Designing a minibinder for a beta-hydroxyacyl-ACP dehydratase

Our target is a beta-hydroxyacyl-ACP dehydratase from Phycisphaerae, an enzyme of bacterial fatty acid synthesis. The site spans helices, beta strands and neighbouring loops, and it mixes hydrophobic side chains with charged ones.

The target sequence is: MKFALIDRVMELEPGRRIVAVKAVTLAEEYLAEHFPTFPVLPGVFMLECMTEAARWLVHASRNFMHSVVLLHSAKGVTYKSFVAPGQLLRVEVICRRLGEEGSDFSGAGFCGADEVVKGRFSLRHMTLASRSPTWAATDERIVDEARRRWSILYRGVSAVSGETVGSASGIG

We begin with this 66-residue minibinder: EEEFDVRSVSIKEVRPFLEPEEKSPDVFVQPLLLETKKGPMAYLRYVIFKDGKQKIRIVPLKKVKR

Predicted structure:
Amino acid sequence: MKFALIDRVMELEPGRRIVAVKAVTLAEEYLAEHFPTFPVLPGVFMLECMTEAARWLVHASRNFMHSVVLLHSAKGVTYKSFVAPGQLLRVEVICRRLGEEGSDFSGAGFCGADEVVKGRFSLRHMTLASRSPTWAATDERIVDEARRRWSILYRGVSAVSGETVGSASGIG
Amino acid sequence: EEEFDVRSVSIKEVRPFLEPEEKSPDVFVQPLLLETKKGPMAYLRYVIFKDGKQKIRIVPLKKVKR
């Protein structure tokens, strides 16, 4: 079962910044099959949201070059309050460094105007084939699924209905 | 009964992934260290790929409190 926290990407600046949202519900925690870890923290939940947003920023910035983009380390993540079901969590992630095998971020989360979490963390970029060469087909499947999911999360609209010229020059 | 004491816990550290088992290159495991009202607690954060989809599970380290 996929742990899909981010519901929509609101803003994207490749290589630099992403803004995404999560509508917090009780039902998603059951669907994620994290029941043994259900009592585990708003902080961990919010870190996972920031991590997923950062992962999308990496994928979008590097054209899904690595199938596996995962939380590598985090330290000093602090939060001010609990985010309850029915609230919208908005995460803003700024890329501090984007390398080939890893990336560094500052993240913050908000409910309305209130900052409820912030922290710094790093991601690692790799493929399963780099661990075991016979897994290249699985890497392709991961990328295919990530591209499918991305098309749902980010609605960059540059398509012009009925036009014969190329796309509009909008950023998207 | 079970107190969802999420408001009083902070993330002390998420540590790098452990070395993979050869036959499970699609499973990633890393320590997650939390500060709770009952003191430090250690968890394992699993990331598993299945059918191209990422699944995350967080489970406690039962015996070892290091």

Every structure and binding effect here is computed, and none has been measured. Each trial mutates the binder and is compared with the best design so far, which we call the baseline. Mutations carry forward only when the variant beats it. Residues belong to the binder unless I assign them to the target.

1. We start with I56L, which leaves predicted binding essentially unchanged. In strand 5, I56 rests against target F3. Leucine keeps that contact, reaches target E48 and forms a backbone hydrogen bond with target M1. The added contacts bring no evident benefit, so the starting design remains the baseline.

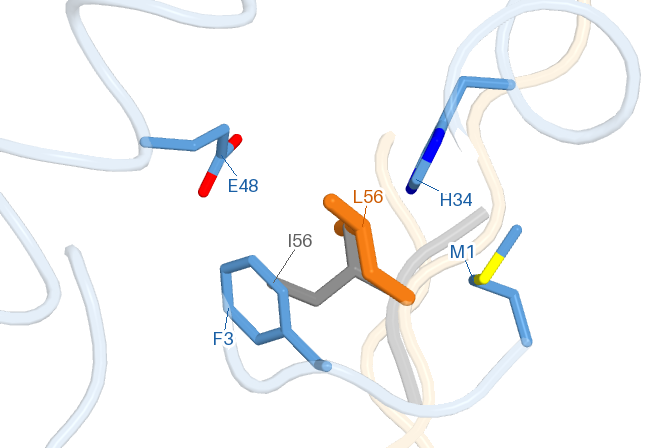
I56L beside target M1, F3, H34 and E48, with the old side chain in gray, the new one in orange and target residues in blue. Throughout, dashed lines are the polar contacts of just the one model drawn; some don't hold up in repeat predictions, and the text doesn't count them.

2. K12Q/L18E/I56V performs about as well as the baseline in silico. Positions 12 and 18 only graze the target before and after, while the smaller V56 gives up packing against target F3. The binder shifts, and I11 loses target V44. The interface seems to tolerate these changes, but we keep none of them.

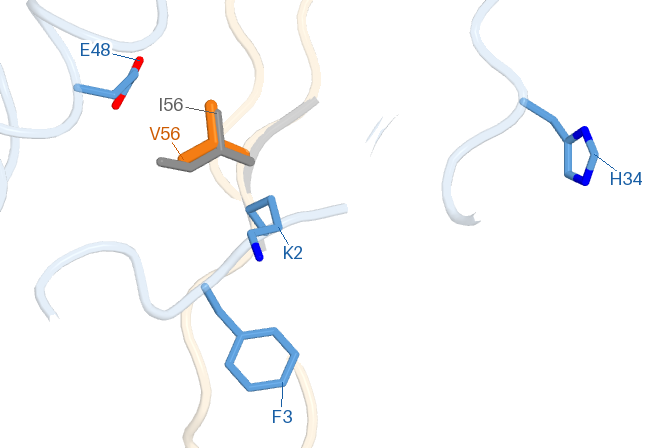
I56V with target K2, F3, H34 and E48.

3. P20E/D26F/Q54D is predicted to weaken binding greatly. In the baseline, loop residue P20 lies against target R131, D26 meets target L128 and W135, and Q54 in strand 5 hydrogen-bonds to target R55. Placing acids near arginines sounds attractive, but the variant cannot be positioned reliably, so we cannot tell which mutation is responsible.

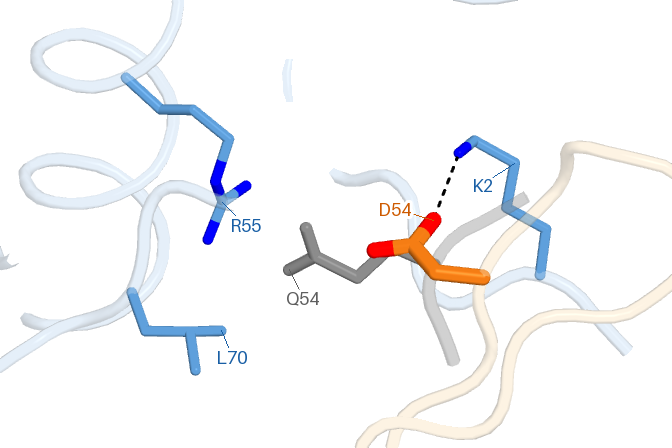
Q54D with target K2, R55 and L70.

4. With L32K/L34R/I58Y, we get a far poorer predicted binder. All three original strand residues lie near target V44, although only L34 packs firmly against it. No dependable arrangement emerges for the variant. Bringing two positive charges to a hydrophobic contact may be costly, though the bulky tyrosine could also contribute.

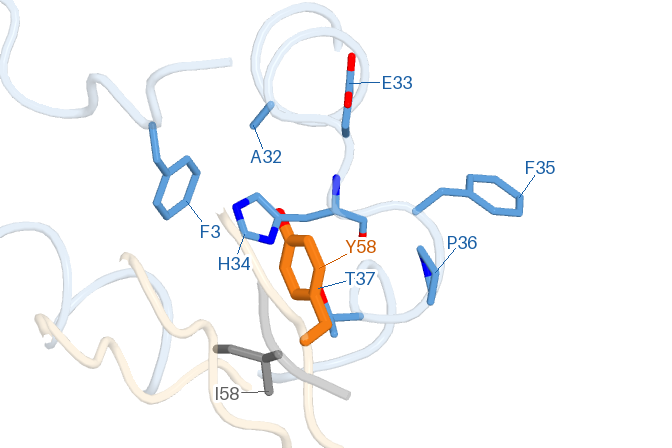
I58Y, with the variant laid onto the earlier design's pose, beside target F3 and the stretch from A32 to T37.

5. Next, L18W/R45Y/F49W underperforms badly in silico. Loop residue L18 is peripheral, but in strand 4, R45 forms a salt bridge with target E48, and F49 sits against target V68, L70 and I142. Tyrosine cannot preserve the charge pair, and tryptophan may crowd the hydrophobic patch. Both explanations are guesses, because the variant's placement is uncertain.

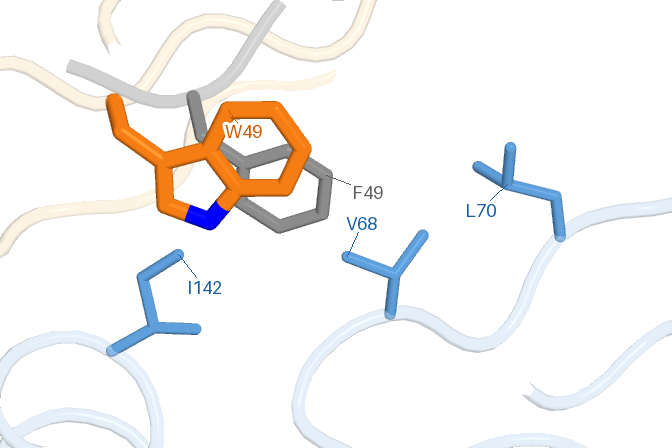
F49W with target V68, L70 and I142.

6. Q30Y/I56L/V59S is predicted to bind more tightly, and it becomes the baseline. In strand 3, Q30 hydrogen-bonds to the backbone of target L71 and H72. Tyrosine keeps the first bond and lays its ring against target L70, R124 and M126. L56 again makes a backbone bond with target M1, while S59 has no lasting contact. The binder also shifts, losing some packing at I11, V14 and F17 but bringing E19 into salt bridges with target R124 and R131. Since I56L alone is neutral, Y30 is a plausible source of the gain, though it is not tested separately.

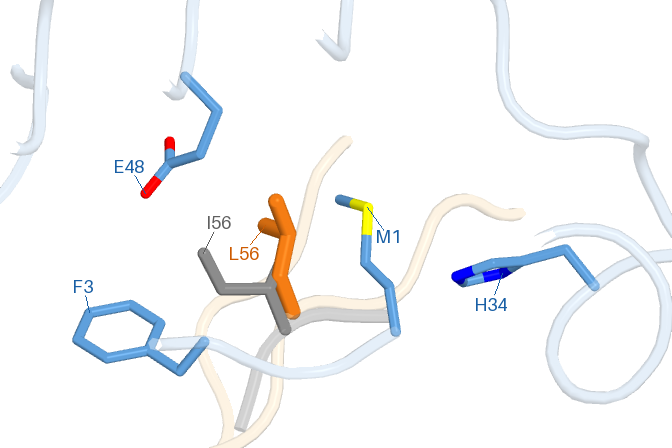
I56L with target M1, F3, H34 and E48.

7. V27D/A42I/Q54F is predicted to impair binding severely. Beforehand, V27 in strand 3 just brushes target W135, A42 in strand 4 has no consistent partner, and Q54 now leans on target F3. The variant has no trustworthy bound structure, and these modest contacts do not explain so large a loss.

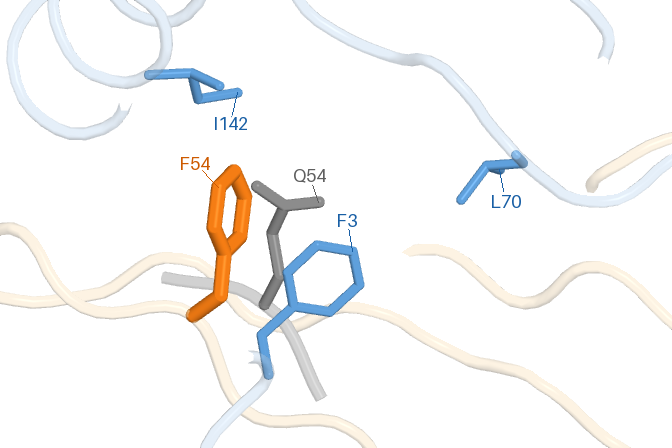
Q54F with target F3, L70 and I142.

8. The single mutation M41L outperforms the baseline in silico, so we carry it forward. Methionine at this strand 4 position makes no stable contact, whereas leucine settles against target V40. Elsewhere, V9 picks up target P39. A branched, less flexible side chain probably fits this hydrophobic surface more readily, and here the credit belongs to one mutation.

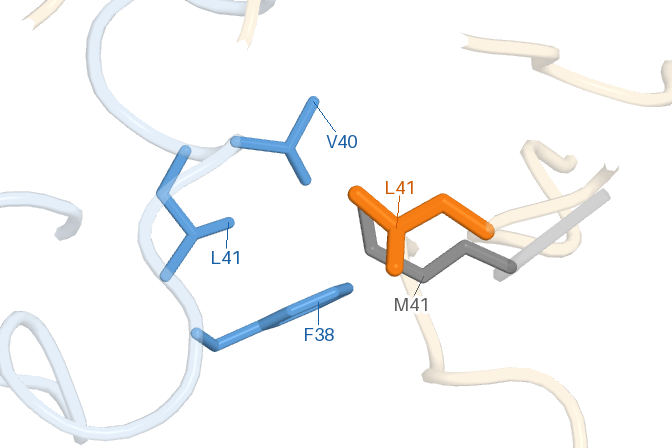
M41L with target F38, V40 and L41.

9. V9I/G52P/L56E is predicted to bind far more weakly. In the baseline, V9 in strand 1 touches target P39 and V40, G52 skims target T138 and I142, and L56 lies against target M1 and E48. With no reliable model of the new complex, we can only infer causes: target E48 may repel the glutamate, and proline, lacking a backbone NH, may disrupt strand 5.

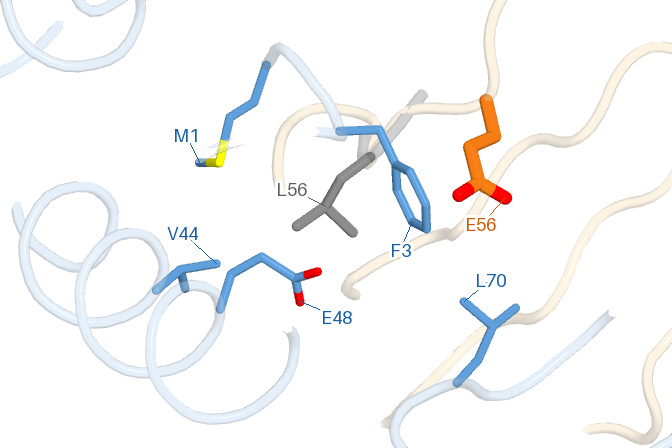
L56E, with the variant laid onto the earlier design's pose, beside target M1, F3, V44, E48 and L70.

10. On its own, D26V gives a poorer predicted binder. The loop aspartate makes only glancing contact with target W135, while valine packs against both target L128 and W135. Locally that looks like a better match, but the binder as a whole sits differently. The rearrangement may cost more than the new packing provides.

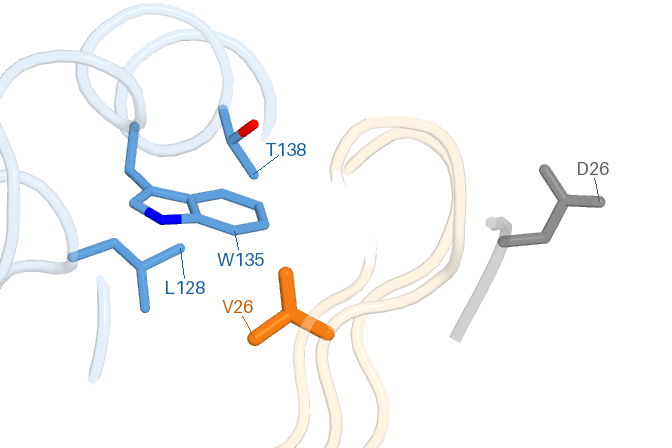
D26V, with the old binder laid onto the new pose, beside target L128, W135 and T138.

11. V9P/E19D/D26N underperforms in silico. Proline loses the packing of V9 against target P39 and V40, and nearby I11 loses its backbone bond to target V77. D19 keeps the negative charge but forms neither arginine salt bridge, perhaps because it is too short. Position 26 stays marginal. Either a disturbed strand or the lost charge pairs could account for the result.

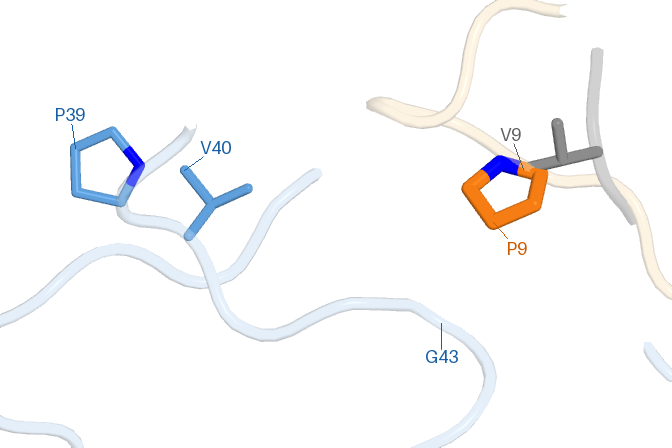
V9P with target P39, V40 and G43.

12. S10E/K12A/Q54M is predicted to strengthen binding, and all three mutations join the baseline. In strand 1, E10 rests against target T78, which serine hardly reaches. A12 retains the backbone bond to target G76, a contact that needs no lysine side chain. M54 keeps target F3 and adds target I142, suggesting that a flexible hydrophobic residue suits that spot. We cannot divide the credit among the three.

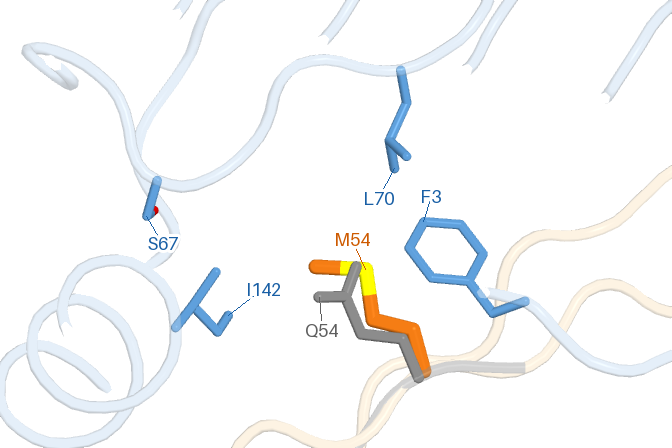
Q54M with target F3, S67, L70 and I142.

13. Now take E19G, which is predicted to weaken binding. Glycine removes the loop's salt bridges to target R124 and R131, and neighbouring P20 comes away from target R124 and M126. New contacts elsewhere, including those of Y30 and L32 with target H72, do not compensate. This single mutation suggests that E19 anchors the loop, although glycine's flexibility may add to the loss.

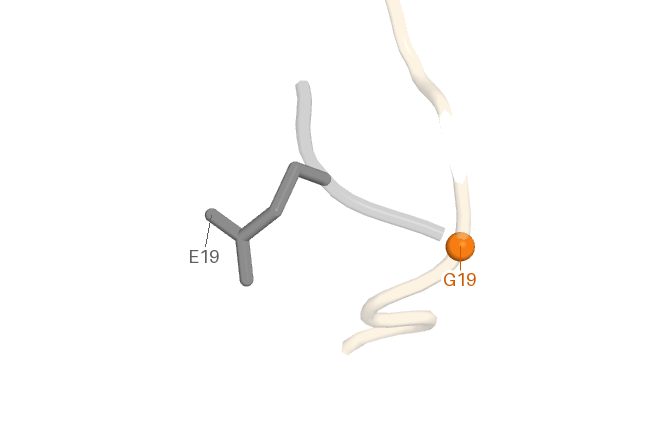
E19G, with the old binder laid onto the new pose and no target residue close enough to be drawn.

14. V6L/P20I/L41M is a poorer predicted binder than the baseline. Loop position 6 has little contact to lose. I20 still meets target M126, but lacks proline's packing against target R124 and its backbone hydrogen bond to target R131. M41 lets go of target F38 and V40, and I11 loses its backbone bond to target V77. Undoing M41L probably contributes, given trial 8.

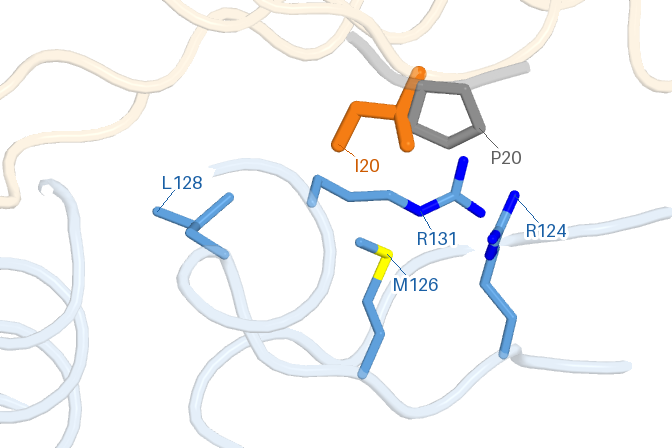
P20I with target R124, M126, L128 and R131.

15. I11N/V14Y/G52V underperforms by a wide margin in silico. In strand 1, I11 nestles among target V40, G43, V44, V77 and Y79. Asparagine keeps the backbone bond but loses all that packing. Y14 actually gains contacts, reaching target V44, L47 and V77 and hydrogen-bonding to target Y79, while V52 meets target R141 and I142. A likely reading is that these additions cannot replace the isoleucine, and that tyrosine may intrude on its space.

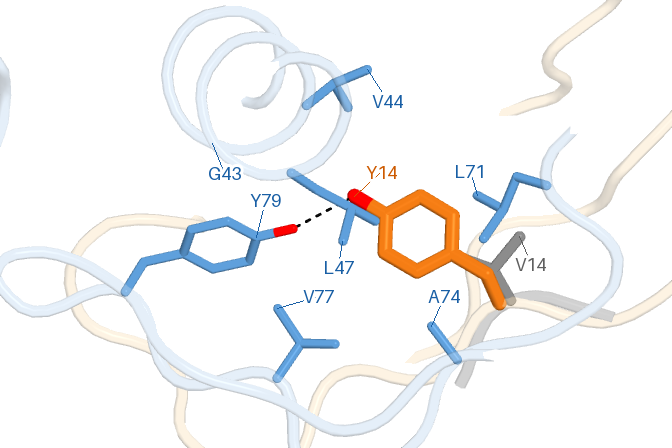
V14Y with target V44, L47, L71, A74, V77 and Y79.

16. E19Q/F28E/K55I is predicted to bind more weakly. Glutamine is about the size of glutamate but uncharged, and both salt bridges disappear. In strand 3, F28 lies against target M126, L128, R131 and W135, whereas E28 retains only the tryptophan. Position 55 stays peripheral. Losing the charge at 19 and losing the ring at 28 are both plausible causes.

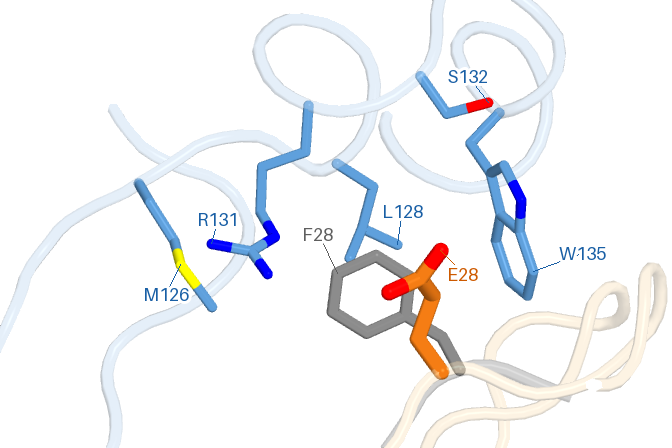
F28E with target M126, L128, R131, S132 and W135.

17. F28Y/Y46A/K55Q is predicted to impair binding sharply. Y28 preserves the ring's contacts and adds a hydrogen bond to target R131, and position 55 changes little. In strand 4, however, Y46 touches target F3, E48, L70 and L71 and hydrogen-bonds to that glutamate. Alanine keeps only target F3 and L70, and Y30 loses its bond to target L71. Removing the large side chain at 46 is the likeliest cause, though it is not isolated.

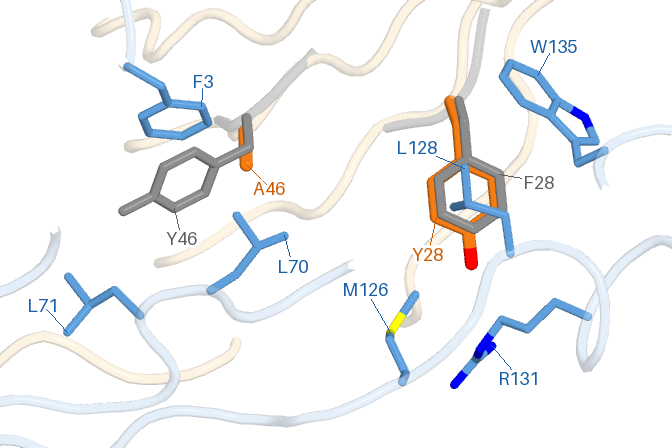
F28Y and Y46A with target F3, L70, L71, M126, L128, R131 and W135.

18. With P16L, predicted binding stays about level. Both residues sit against target H72 from strand 1, and leucine, which has the backbone NH that proline lacks, adds a backbone bond to it. Meanwhile, P20 loses target R124 and I58 loses target V44. The gain and losses may cancel, and the baseline stands.

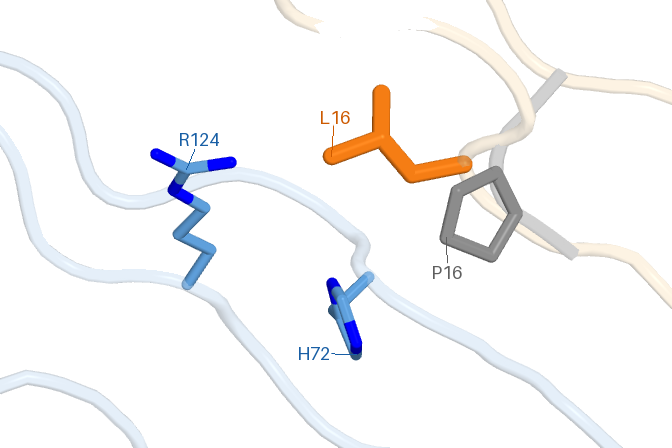
P16L with target H72 and R124.

The best design overall is therefore the one from trial 12, carrying S10E/K12A/Q30Y/M41L/Q54M/I56L/V59S. It is a far better predicted binder than the starting design, and its interface is modelled with confidence.

Its sequence is: EEEFDVRSVEIAEVRPFLEPEEKSPDVFVYPLLLETKKGPLAYLRYVIFKDGKMKLRISPLKKVKR

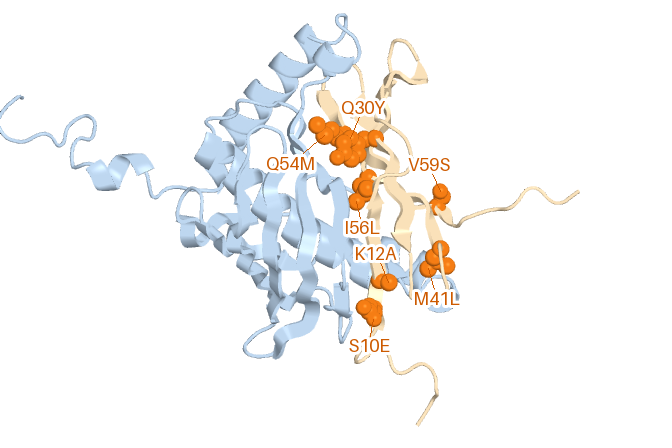
The whole final complex, with the target in pale blue, the binder in pale orange and the side chains that differ from the start as orange spheres.

So what does this target want from a binder? The predictions favor a strand that pairs with the target's own, through backbone bonds from binder positions 11, 12 and 14 to target V77, G76 and A74. They also favor aliphatic side chains on the neighbouring hydrophobic surface, especially isoleucine at 11 and leucine at 41, beside target V40. In the loop, they favor glutamate at 19, with both the charge and the reach to pair with target R124 and R131, followed by proline at 20.

Aromatic residues carry much of the remaining modelled interface. F28 lies against target M126, L128 and W135, while Y30 and Y46 combine packing around target L70 and L71 with hydrogen bonds. Methionine at 54 spans target F3 and I142, and position 56 appears to accept several aliphatic residues. The evidence is most direct for L41 and E19, while most other preferences are inferred from combined mutations.

The predictions argue against shortening or neutralizing E19, putting polar residues at 11 or charged ones at 28, 32, 34 or 56, trimming Y46, and introducing proline at strand positions 9 or 52. They also disfavor valine at 26 despite its extra packing, so judge each new contact by what happens to the rest of the interface.